Biochemist: The target is a nicotinamidase from Helotiales, possibly a single domain of it: MASSNFKPALIIVDLQEDFCPPNGSLAVPNGRTIIPTVNKLLTLPFALKIATKDWHPADHISFASNHANKKPYVDFTTIVNPANASETYETRLWPDHCIQNTPGAELVKELEVEKVDKIVEKGMRKE

The starting design is an antibody Fv: VH: QVQLVQSGAEVKKPGASVKVSCKASGYSFKRLNLHWVRQAPGQRPEWMGWIKAHNGNTKYSQKFQDRVNLTRDTSASTVFMELINLRFEDTAIYYCIRVLWDDPWGQGTLVTVSS VL: EIVLTQSPLSLPVTLGQPASISCRSSQDLLRSNGNTYFNWFQQRPGQSPRRLIYKVSDRDSGVPDRFSGSGSGTDFTLRISRVEAEDIGVYYCMQAHYLPPTFGQGTRLEIK

Modelled complex:
């Protein structure tokens, strides 16, 4: 293990039910297979252990279901840079996922969450 | 399923405050996002706000934001709802709940405001 | 804030007969390929509300199959195919599709 000057952090990125089979709305094939390894890493003496999660409102702009005649995975919508109204970006549309307060937004149930120091939510605004 | 057990009924005078506890079990407390609703006699349930157990962040209904305070004690797996400057119309059953889950509501805490 | 309007507010019913309760949302909750987070609750006398139906039409565990939910967009319905004495109480629609969550006024189901 590292010397006293080495302070590693562990960052677990978006390990949520909606991104994992069998029932995730945006499941990644074999997404649950990393969980035993992640739990093993949580037992190591990292200086900080952070889990991130998407936490979207139901009207989130990235959901194809919020746009007439748009399909997830293949269609896009335009967003406006809030800091500069003349600047726009295209973003891909997705199925509903990680909607606030739903089981799909939970960190996977197998994750030893009590060993995580901080949970950081993102994507909480419509845009 | 989470089990939500609330503190007992309270009788208060106008102008006082009340603090209702809600102890969670059967699910990791750190995972919880708990909501408070109240139901006055003969009225629909009314949302008051939520608290995230993992960081203590809150959001309040505009109606209650100046009088309600939600806190948590992670070591006791407990959230608290405090309502200050009580009025007669605050007489209600106060519930802690998980929204969009199949969990039973907390059993409710009757707060009676009378002079 | 989304207003839910229930009809009727009082519903006397003969045992064994069907009952139907309507709820209209002030905003369209229609999704092209997503869930609608619209629920029905039953509150028996002296008890806390119990969820019966979630996501418009899905029954919670232990809820008898005589209860069904339907609807889309702004118009939603709870139906009881054969009313039993234990069904007496107040029924609320509820949406958590948008924050804040809101409830309908309630429909009091009573036996004639």
């Amino acid at each position: 293990m590292a010397s006293s000057n080495f302070k590693p952090a562990l960052i677990i990125v978006d390990l949520q039910e909606d991104f994992c089979p069998p029932n995730g709305s945006l499941a990644v094939p074999n997404g649950r297979t990393i969980i035993p390894t992640v739990n093993k890493l949580l037992t190591l003496p990292f200086a900080l252990k952070i889990a991130t999660k998407d936490w979207h409102p139901a009207d989130h702009i990235s959901f194809a279901s919020n746009h007439a005649n748009k399909k997830p995975y293949v269609d896009f919508t335009t967003i406006v840079n809030p800091a500069n109204a003349s600047e726009t970006y295209e973003t891909r549309l997705w199925p509903d996922h990680c909607i606030q307060n739903t089981p799909g937004a939970e960190l996977v149930k197998e994750l030893e969450v009590e060993k995580v120091d901080k949970i950081v939510e993102k994507g909480m605004r419509k845009e | 399923q989470v089990q939500l057990v609330q503190s007992g009924a309270e009788v208060k005078k106008p102008g006082a405050s009340v603090k209702v506890s809600c102890k969670a079990s059967g699910y990791s407390f750190k995972r919880l996002n708990l909501h408070w609703v109240r139901q006055a006699p003969g009225q629909r349930p009314e949302w008051m706000g939520w608290i995230k157990a993992h960081n203590g962040n809150t959001k309040y209904s505009q109606k209650f934001q100046d009088r309600v305070n939600l806190t948590r004690d992670t070591s006791a797996s407990t959230v608290f709802m405090e309502l200050i400057n009580l009025r007669f119309e605050d007489t209600a059953i106060y519930y802690c709940i998980r929204v969009l889950w199949d969990d039973p509501w907390g059993q409710g805490t009757l707060v009676t405001v009378s002079s | 804030e989304i207003v839910l309007t229930q009809s009727p507010l009082s519903l006397p019913v003969t045992l064994g007969q069907p009952a139907s309760i309507s709820c209209r949302s002030s905003q369209d909750l229609l999704r092209s390929n997503g869930n609608t987070y619209f629920n029905w609750f039953q509150q028996r006398p002296g008890q806390s509300p119990r969820r019966l139906i979630y996501k418009v039409s899905d029954r919670d565990s232990g809820v008898p199959d005589r209860f069904s939910g339907s609807g889309s967009g702004t118009d939603f319905t709870l139906r009881i195919s054969r009313v039993e004495a234990e069904d007496i109480g107040v029924y609320y629609c509820m949406q958590a599709h948008y924050l804040p969550p809101t409830f309908g006024q309630g429909t009091r189901l009573e036996i004639k």

How does it sit on the target?

Structural biologist: All the structures and binding outcomes here are computed predictions, with no experimental measurement behind them. Numbering runs sequentially along each chain; binder residues carry VH or VL, and unlabelled ones are the target's.

VH R31 hydrogen-bonds to the backbone of L107, V108 and L111, and VH K30 to that of V116. VH K52 forms a salt bridge with E121, while CDR-H3 lies against N101 through P103. VL R31 pairs with D96, and VL Y37 rests on I99 and T102.

Biochemist: What does VH K52->L do in CDR-H2?

Structural biologist: It gives a better predicted binder and becomes the reference, the design that variants are built on and compared with. The salt bridge to E121 gives way to leucine packing against W55, and VH N55 picks up a hydrogen bond to E121. Leucine plausibly suits the aromatic surface while the glutamate finds another partner.

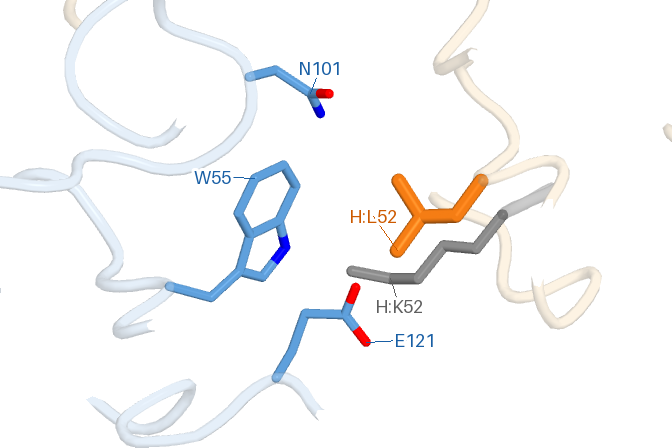
VH K52->L near W55, N101 and E121, with the old side chain gray, the new one orange and target residues blue. The close-ups each come from a single predicted structure, whose polar contacts are dashed; the description keeps to bonds found in a majority of the models.

Biochemist: And VL N33->H with VL Y37->A, both in CDR-L1?

Structural biologist: That variant is predicted to bind worse. VL N33 lies against P72 and P95, and VL Y37 against T102 and P103, but neither replacement keeps a stable contact. Lost packing at either site could be responsible.

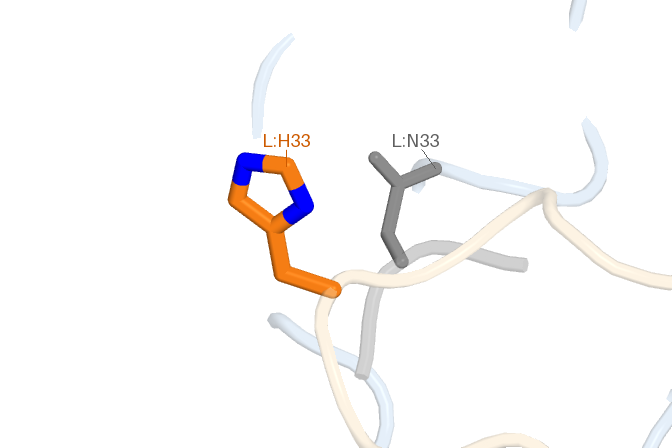
VL N33->H, with the old binder superimposed on the new pose.

Biochemist: What about VH K30->N in CDR-H1 with VL N35->T in CDR-L1?

Structural biologist: It is a far poorer predicted binder, with no reliable placement on the target. In the reference, VH K30 reaches V113, I119 and the V116 backbone, and VL N35 bonds to the N23 backbone. Shorter side chains may miss those partners, but there are no trustworthy new contacts to check.

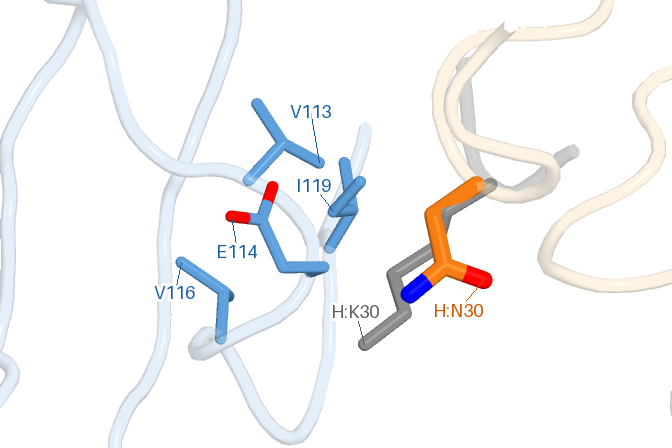
VH K30->N beside target V113, E114, V116 and I119.

Biochemist: How does VH R31->N in CDR-H1 fare with VH L100->V in CDR-H3?

Structural biologist: Predicted binding is worse. Asparagine keeps the backbone bond to L107 but drops those to V108 and L111, and valine gives up leucine's packing on P103 and E106. Both substitutions shorten the reach, and a new salt bridge from VH R98 to E106 apparently cannot compensate.

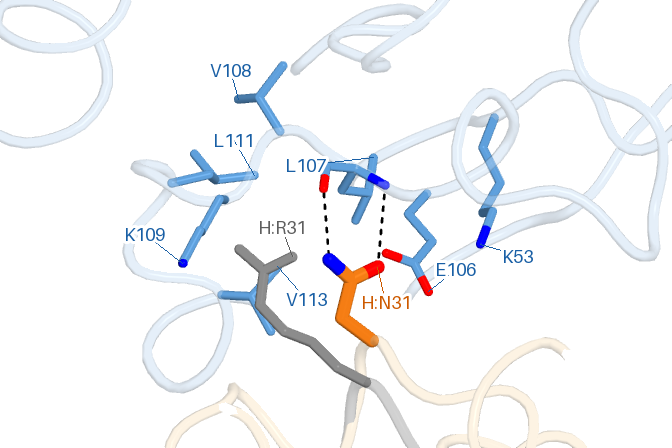
VH R31->N beside target L107, V108, L111 and V113.

Biochemist: What comes of VH V99->S in CDR-H3 with VL N33->F?

Structural biologist: The pair is predicted to bind better, and both substitutions enter the reference. VL F33 keeps P72 and P95, adds A64 and K71, and bonds through its backbone to S65 and D96. VH S99 touches N101, as valine does. An aromatic ring should suit the prolines and lysine's hydrocarbon stem, though this variant alone cannot assign the credit.

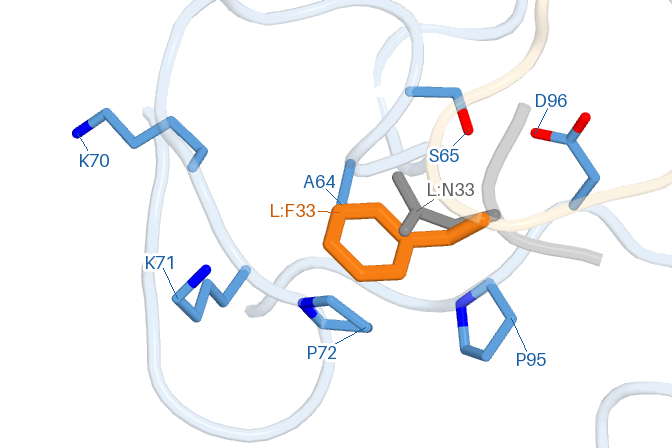
VL N33->F among target A64, K71, P72 and P95.

Biochemist: And VH L100->D with VL Y98->R in CDR-L3?

Structural biologist: This is a better predicted binder, so both carry forward into the reference. Arginine keeps tyrosine's packing on A58 and adds hydrogen bonds to the A58 backbone and N66. Aspartate only grazes P103, where leucine covers T102, P103 and E106. CDR-L1 also gains bonds to D96 and N23. The new polar contacts may outweigh the lost packing, but neither substitution is tested alone.

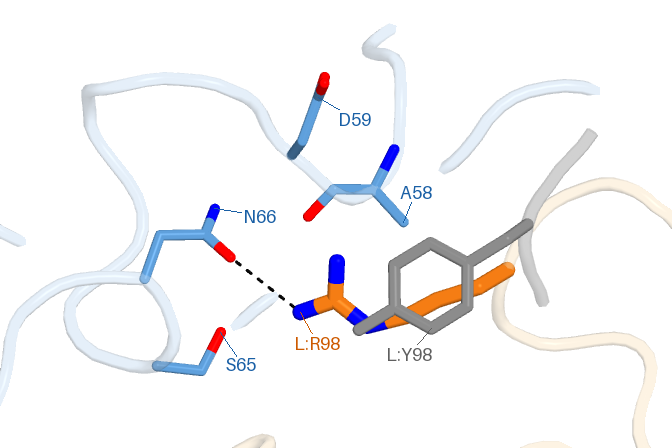
VL Y98->R near target A58, D59, S65 and N66.

Biochemist: What happens with the reversal VL F33->N?

Structural biologist: It is predicted to bind far worse. Asparagine bonds to S25 and the D96 backbone but abandons A64, K71, P72 and P95. This single change shows that the phenylalanine matters, probably because it fills that largely nonpolar patch.

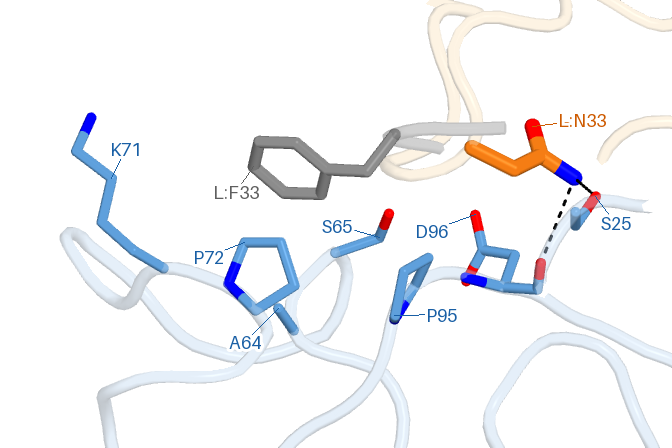
VL F33->N among target S25, A64, K71, P72, P95 and D96.

Biochemist: How about VH F29->I and VH R31->P, together in CDR-H1?

Structural biologist: They make a much poorer predicted binder, whose position is uncertain. VH F29 only brushes E114 in the reference, whereas VH R31 holds the backbone of L107, V108 and L111. Proline cannot donate those hydrogen bonds, and either substitution might distort the loop.

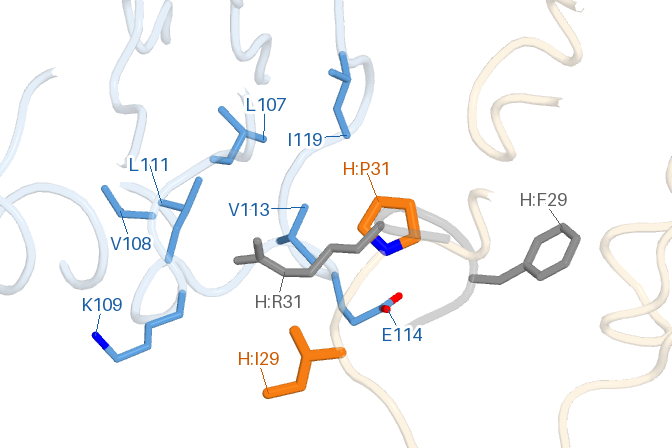
VH R31->P and VH F29->I, overlaid on the earlier pose near target L107, V108, L111 and E114.

Biochemist: And VH S99->Q with VL K55->Y in CDR-L2?

Structural biologist: Predicted binding is far worse. Glutamine keeps serine's bond to E106 and adds contacts with N101 and T102, while VL position 55 swaps a marginal contact with N23 for one with P103. Those local contacts don't explain the drop. It may reflect bonds lost elsewhere, from VL N35 to S25 and from VL R98 to A58.

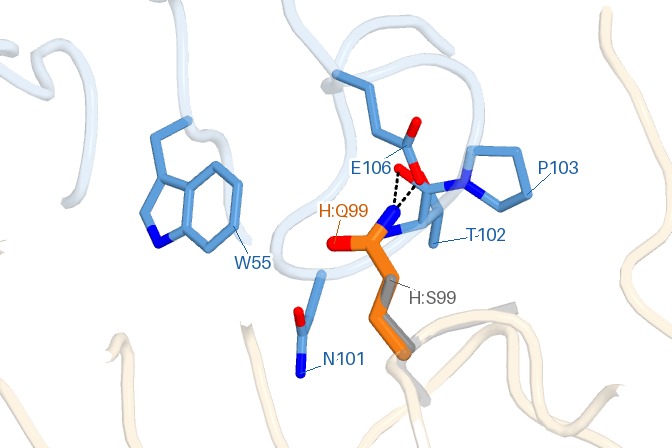
VH S99->Q near target N101, T102, P103 and E106.

Biochemist: What about VH S99->P with VL H97->G in CDR-L3?

Structural biologist: That too is a far poorer predicted binder. Proline touches N101 but lacks the E106 bond, and glycine, only skimming A58, loses histidine's bond to D96 and packing on I99. The same S25 and A58 bonds disappear. Both residues alter backbone flexibility, so the loops may be reshaped.

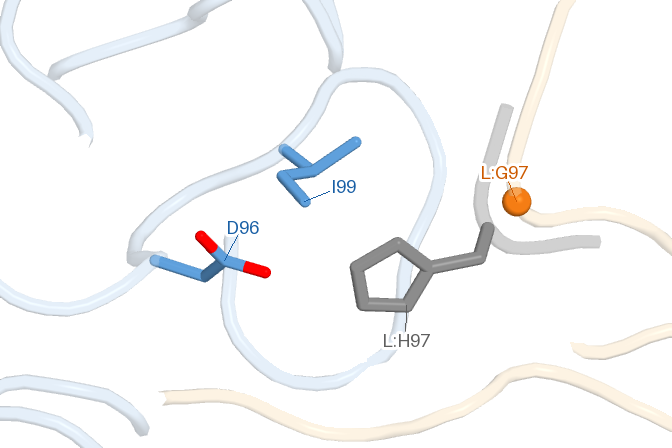
VL H97->G beside target D96 and I99.

Biochemist: How do VH L52->Q and VL Y37->I fare?

Structural biologist: The variant is predicted to bind worse. Glutamine stays on W55 and adds a bond to E121. Isoleucine retains T102 but loses tyrosine's contact with P103 and its bond to the G104 backbone. Losing the ring and hydroxyl is a plausible cost, consistent with the alanine variant, though both come with a second substitution.

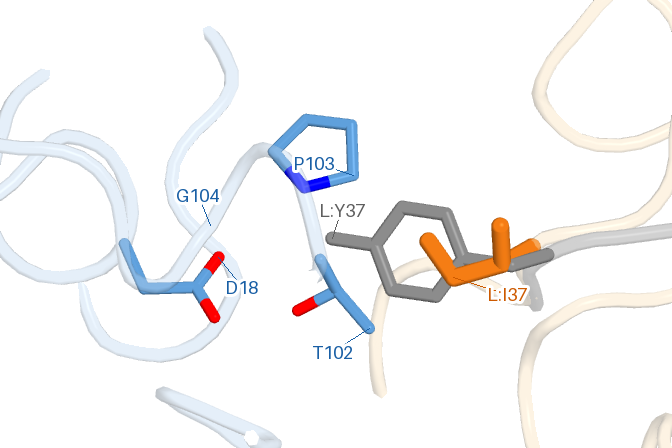
VL Y37->I near target D18, T102, P103 and G104.

Biochemist: And VH L52->M with VL N35->S?

Structural biologist: The result is a poorer predicted binder. Methionine keeps W55 and also touches E121. Serine preserves the bond from its own backbone to S25 but loses asparagine's side-chain bonds to N23 and S25, perhaps for lack of reach. VH R31 also lets go of V108 and L111, so either chain could be responsible.

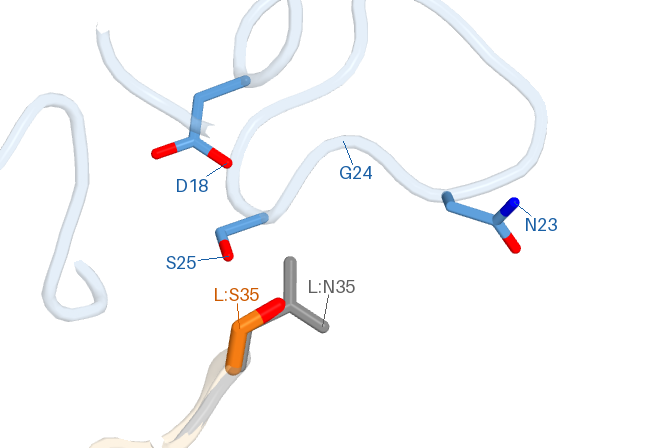
VL N35->S near target D18, N23, G24 and S25.

Biochemist: What does VH F29->D do alongside VH H54->M in CDR-H2?

Structural biologist: Together they are predicted to bind much worse. Methionine stays against I119 but lacks histidine's bond to E121, and aspartate loses even the faint contact with E114. The binder shifts, and CDR-L1 loses contacts with D96 and A64. A charge replacing a phenylalanine that may support CDR-H1 could contribute, as could the missing bond.

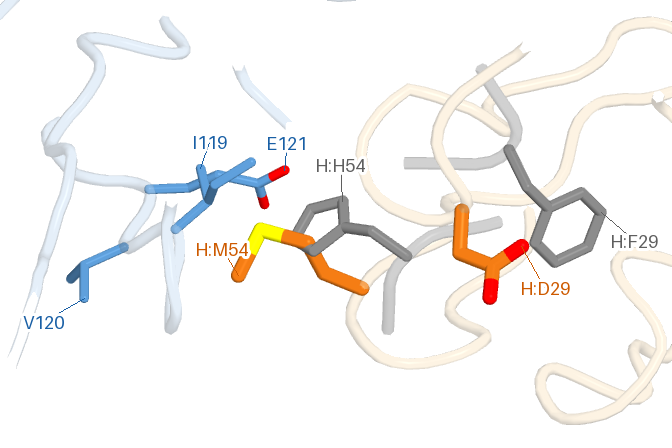
VH H54->M and VH F29->D, with target I119, V120 and E121.

Biochemist: What about the reversal VH S99->V?

Structural biologist: Predicted binding is about the same, and the reference keeps serine. Valine trades the E106 hydrogen bond for packing on N101, T102 and E106. Either small residue seems acceptable, which suggests that VL F33 supplies the gain in their earlier pairing.

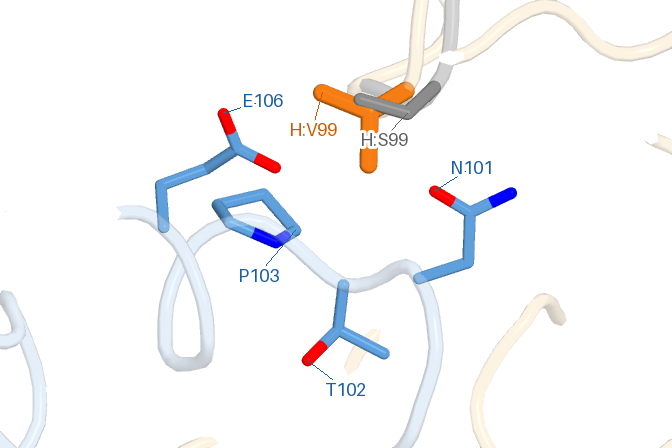
VH S99->V near target N101, T102, P103 and E106.

Biochemist: And VH R31->L with VH L52->K?

Structural biologist: It is a far poorer predicted binder, without a dependable docking position. Leucine's side chain cannot make arginine's bonds to the target backbone, and lysine replaces the leucine resting on W55. The starting design docks with that lysine, so the missing arginine is the likelier cause.

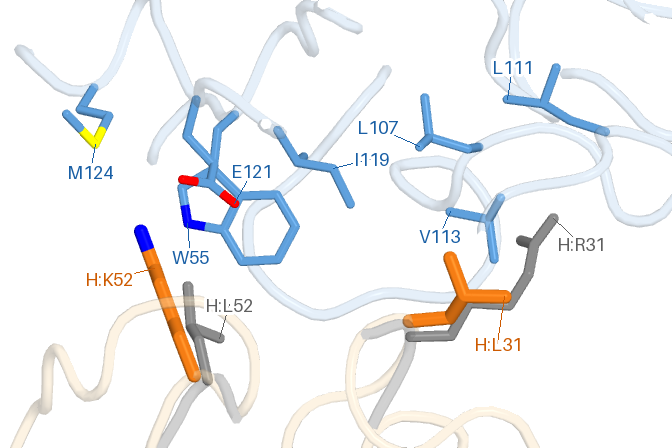
VH R31->L and VH L52->K, overlaid on the earlier pose near target W55, L107, L111 and E121.

Biochemist: How does VH N33->Q in CDR-H1 fare?

Structural biologist: It is predicted to bind far worse. Glutamine leans on W55 in place of asparagine's bond to N101, and contacts with E114, Q100 and D96 are lost elsewhere. The amide is the same, so the extra length probably misplaces it.

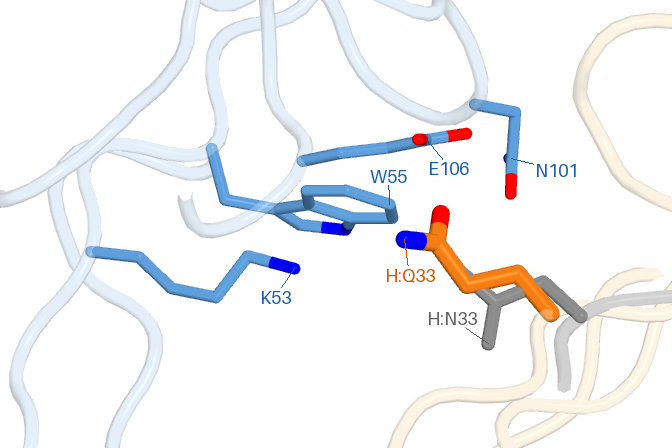
VH N33->Q among target K53, W55, N101 and E106.

Biochemist: And VH R31->I alone?

Structural biologist: That yields a much poorer predicted binder that cannot be placed reliably. Arginine's partners L107, V108 and L111 are hydrophobic residues, but it bonds to their backbone. The site seems to need hydrogen-bond donors: the asparagine variant keeps a foothold, whereas the proline, leucine and isoleucine variants all lose a defined position.

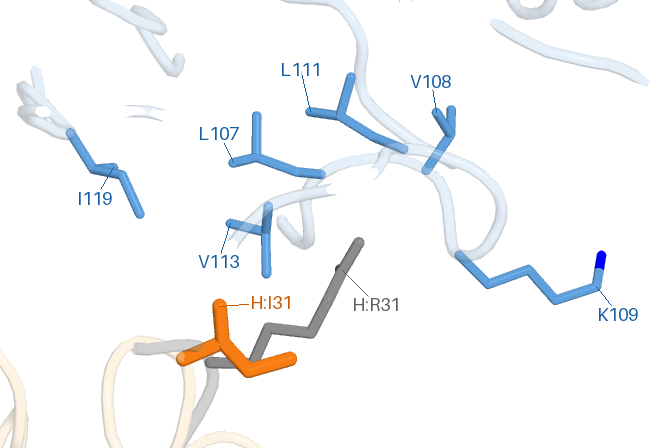
VH R31->I, overlaid on the earlier pose near target L107, V108, L111 and V113.

Biochemist: Which design is best overall?

Structural biologist: The one carrying VH K52->L, VH V99->S, VH L100->D, VL N33->F and VL Y98->R. It is predicted to bind far better than the start, with a confidently modelled interface: VH: QVQLVQSGAEVKKPGASVKVSCKASGYSFKRLNLHWVRQAPGQRPEWMGWILAHNGNTKYSQKFQDRVNLTRDTSASTVFMELINLRFEDTAIYYCIRSDWDDPWGQGTLVTVSS VL: EIVLTQSPLSLPVTLGQPASISCRSSQDLLRSFGNTYFNWFQQRPGQSPRRLIYKVSDRDSGVPDRFSGSGSGTDFTLRISRVEAEDIGVYYCMQAHRLPPTFGQGTRLEIK

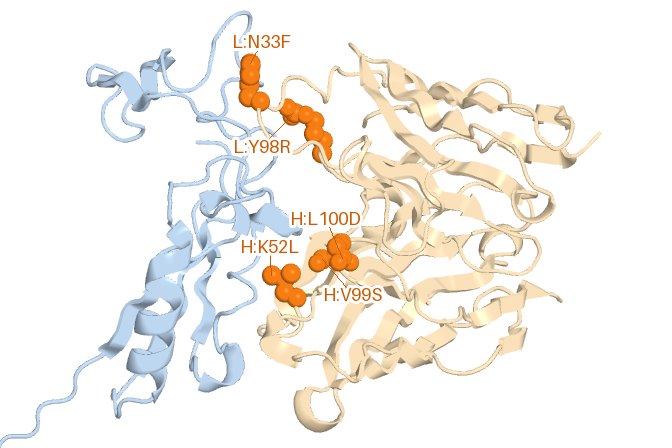
The final complex, with the target pale blue, the binder pale orange and side chains that differ from the start as orange spheres.

Biochemist: So what does this target want from a binder?

Structural biologist: The predictions most clearly favor a long hydrogen-bond donor, VH R31, for the backbone of L107, V108 and L111; an aromatic ring, VL F33, against A64, K71, P72 and P95; and a short amide, VH N33, for N101. They also prefer leucine to lysine at VH 52, beside W55.

Less certainly, since the evidence comes from paired substitutions, they favor keeping the hydrogen-bonding side chains of VH K30, VH H54, VL N35, VL Y37, VL H97 and VL R98. VH 99 accepts serine or valine. They argue against nonpolar residues at VH 31, lengthening VH N33 and trimming the CDR-L1 rings, and they suggest caution with replacing VH F29 or putting proline or glycine into the contact loops.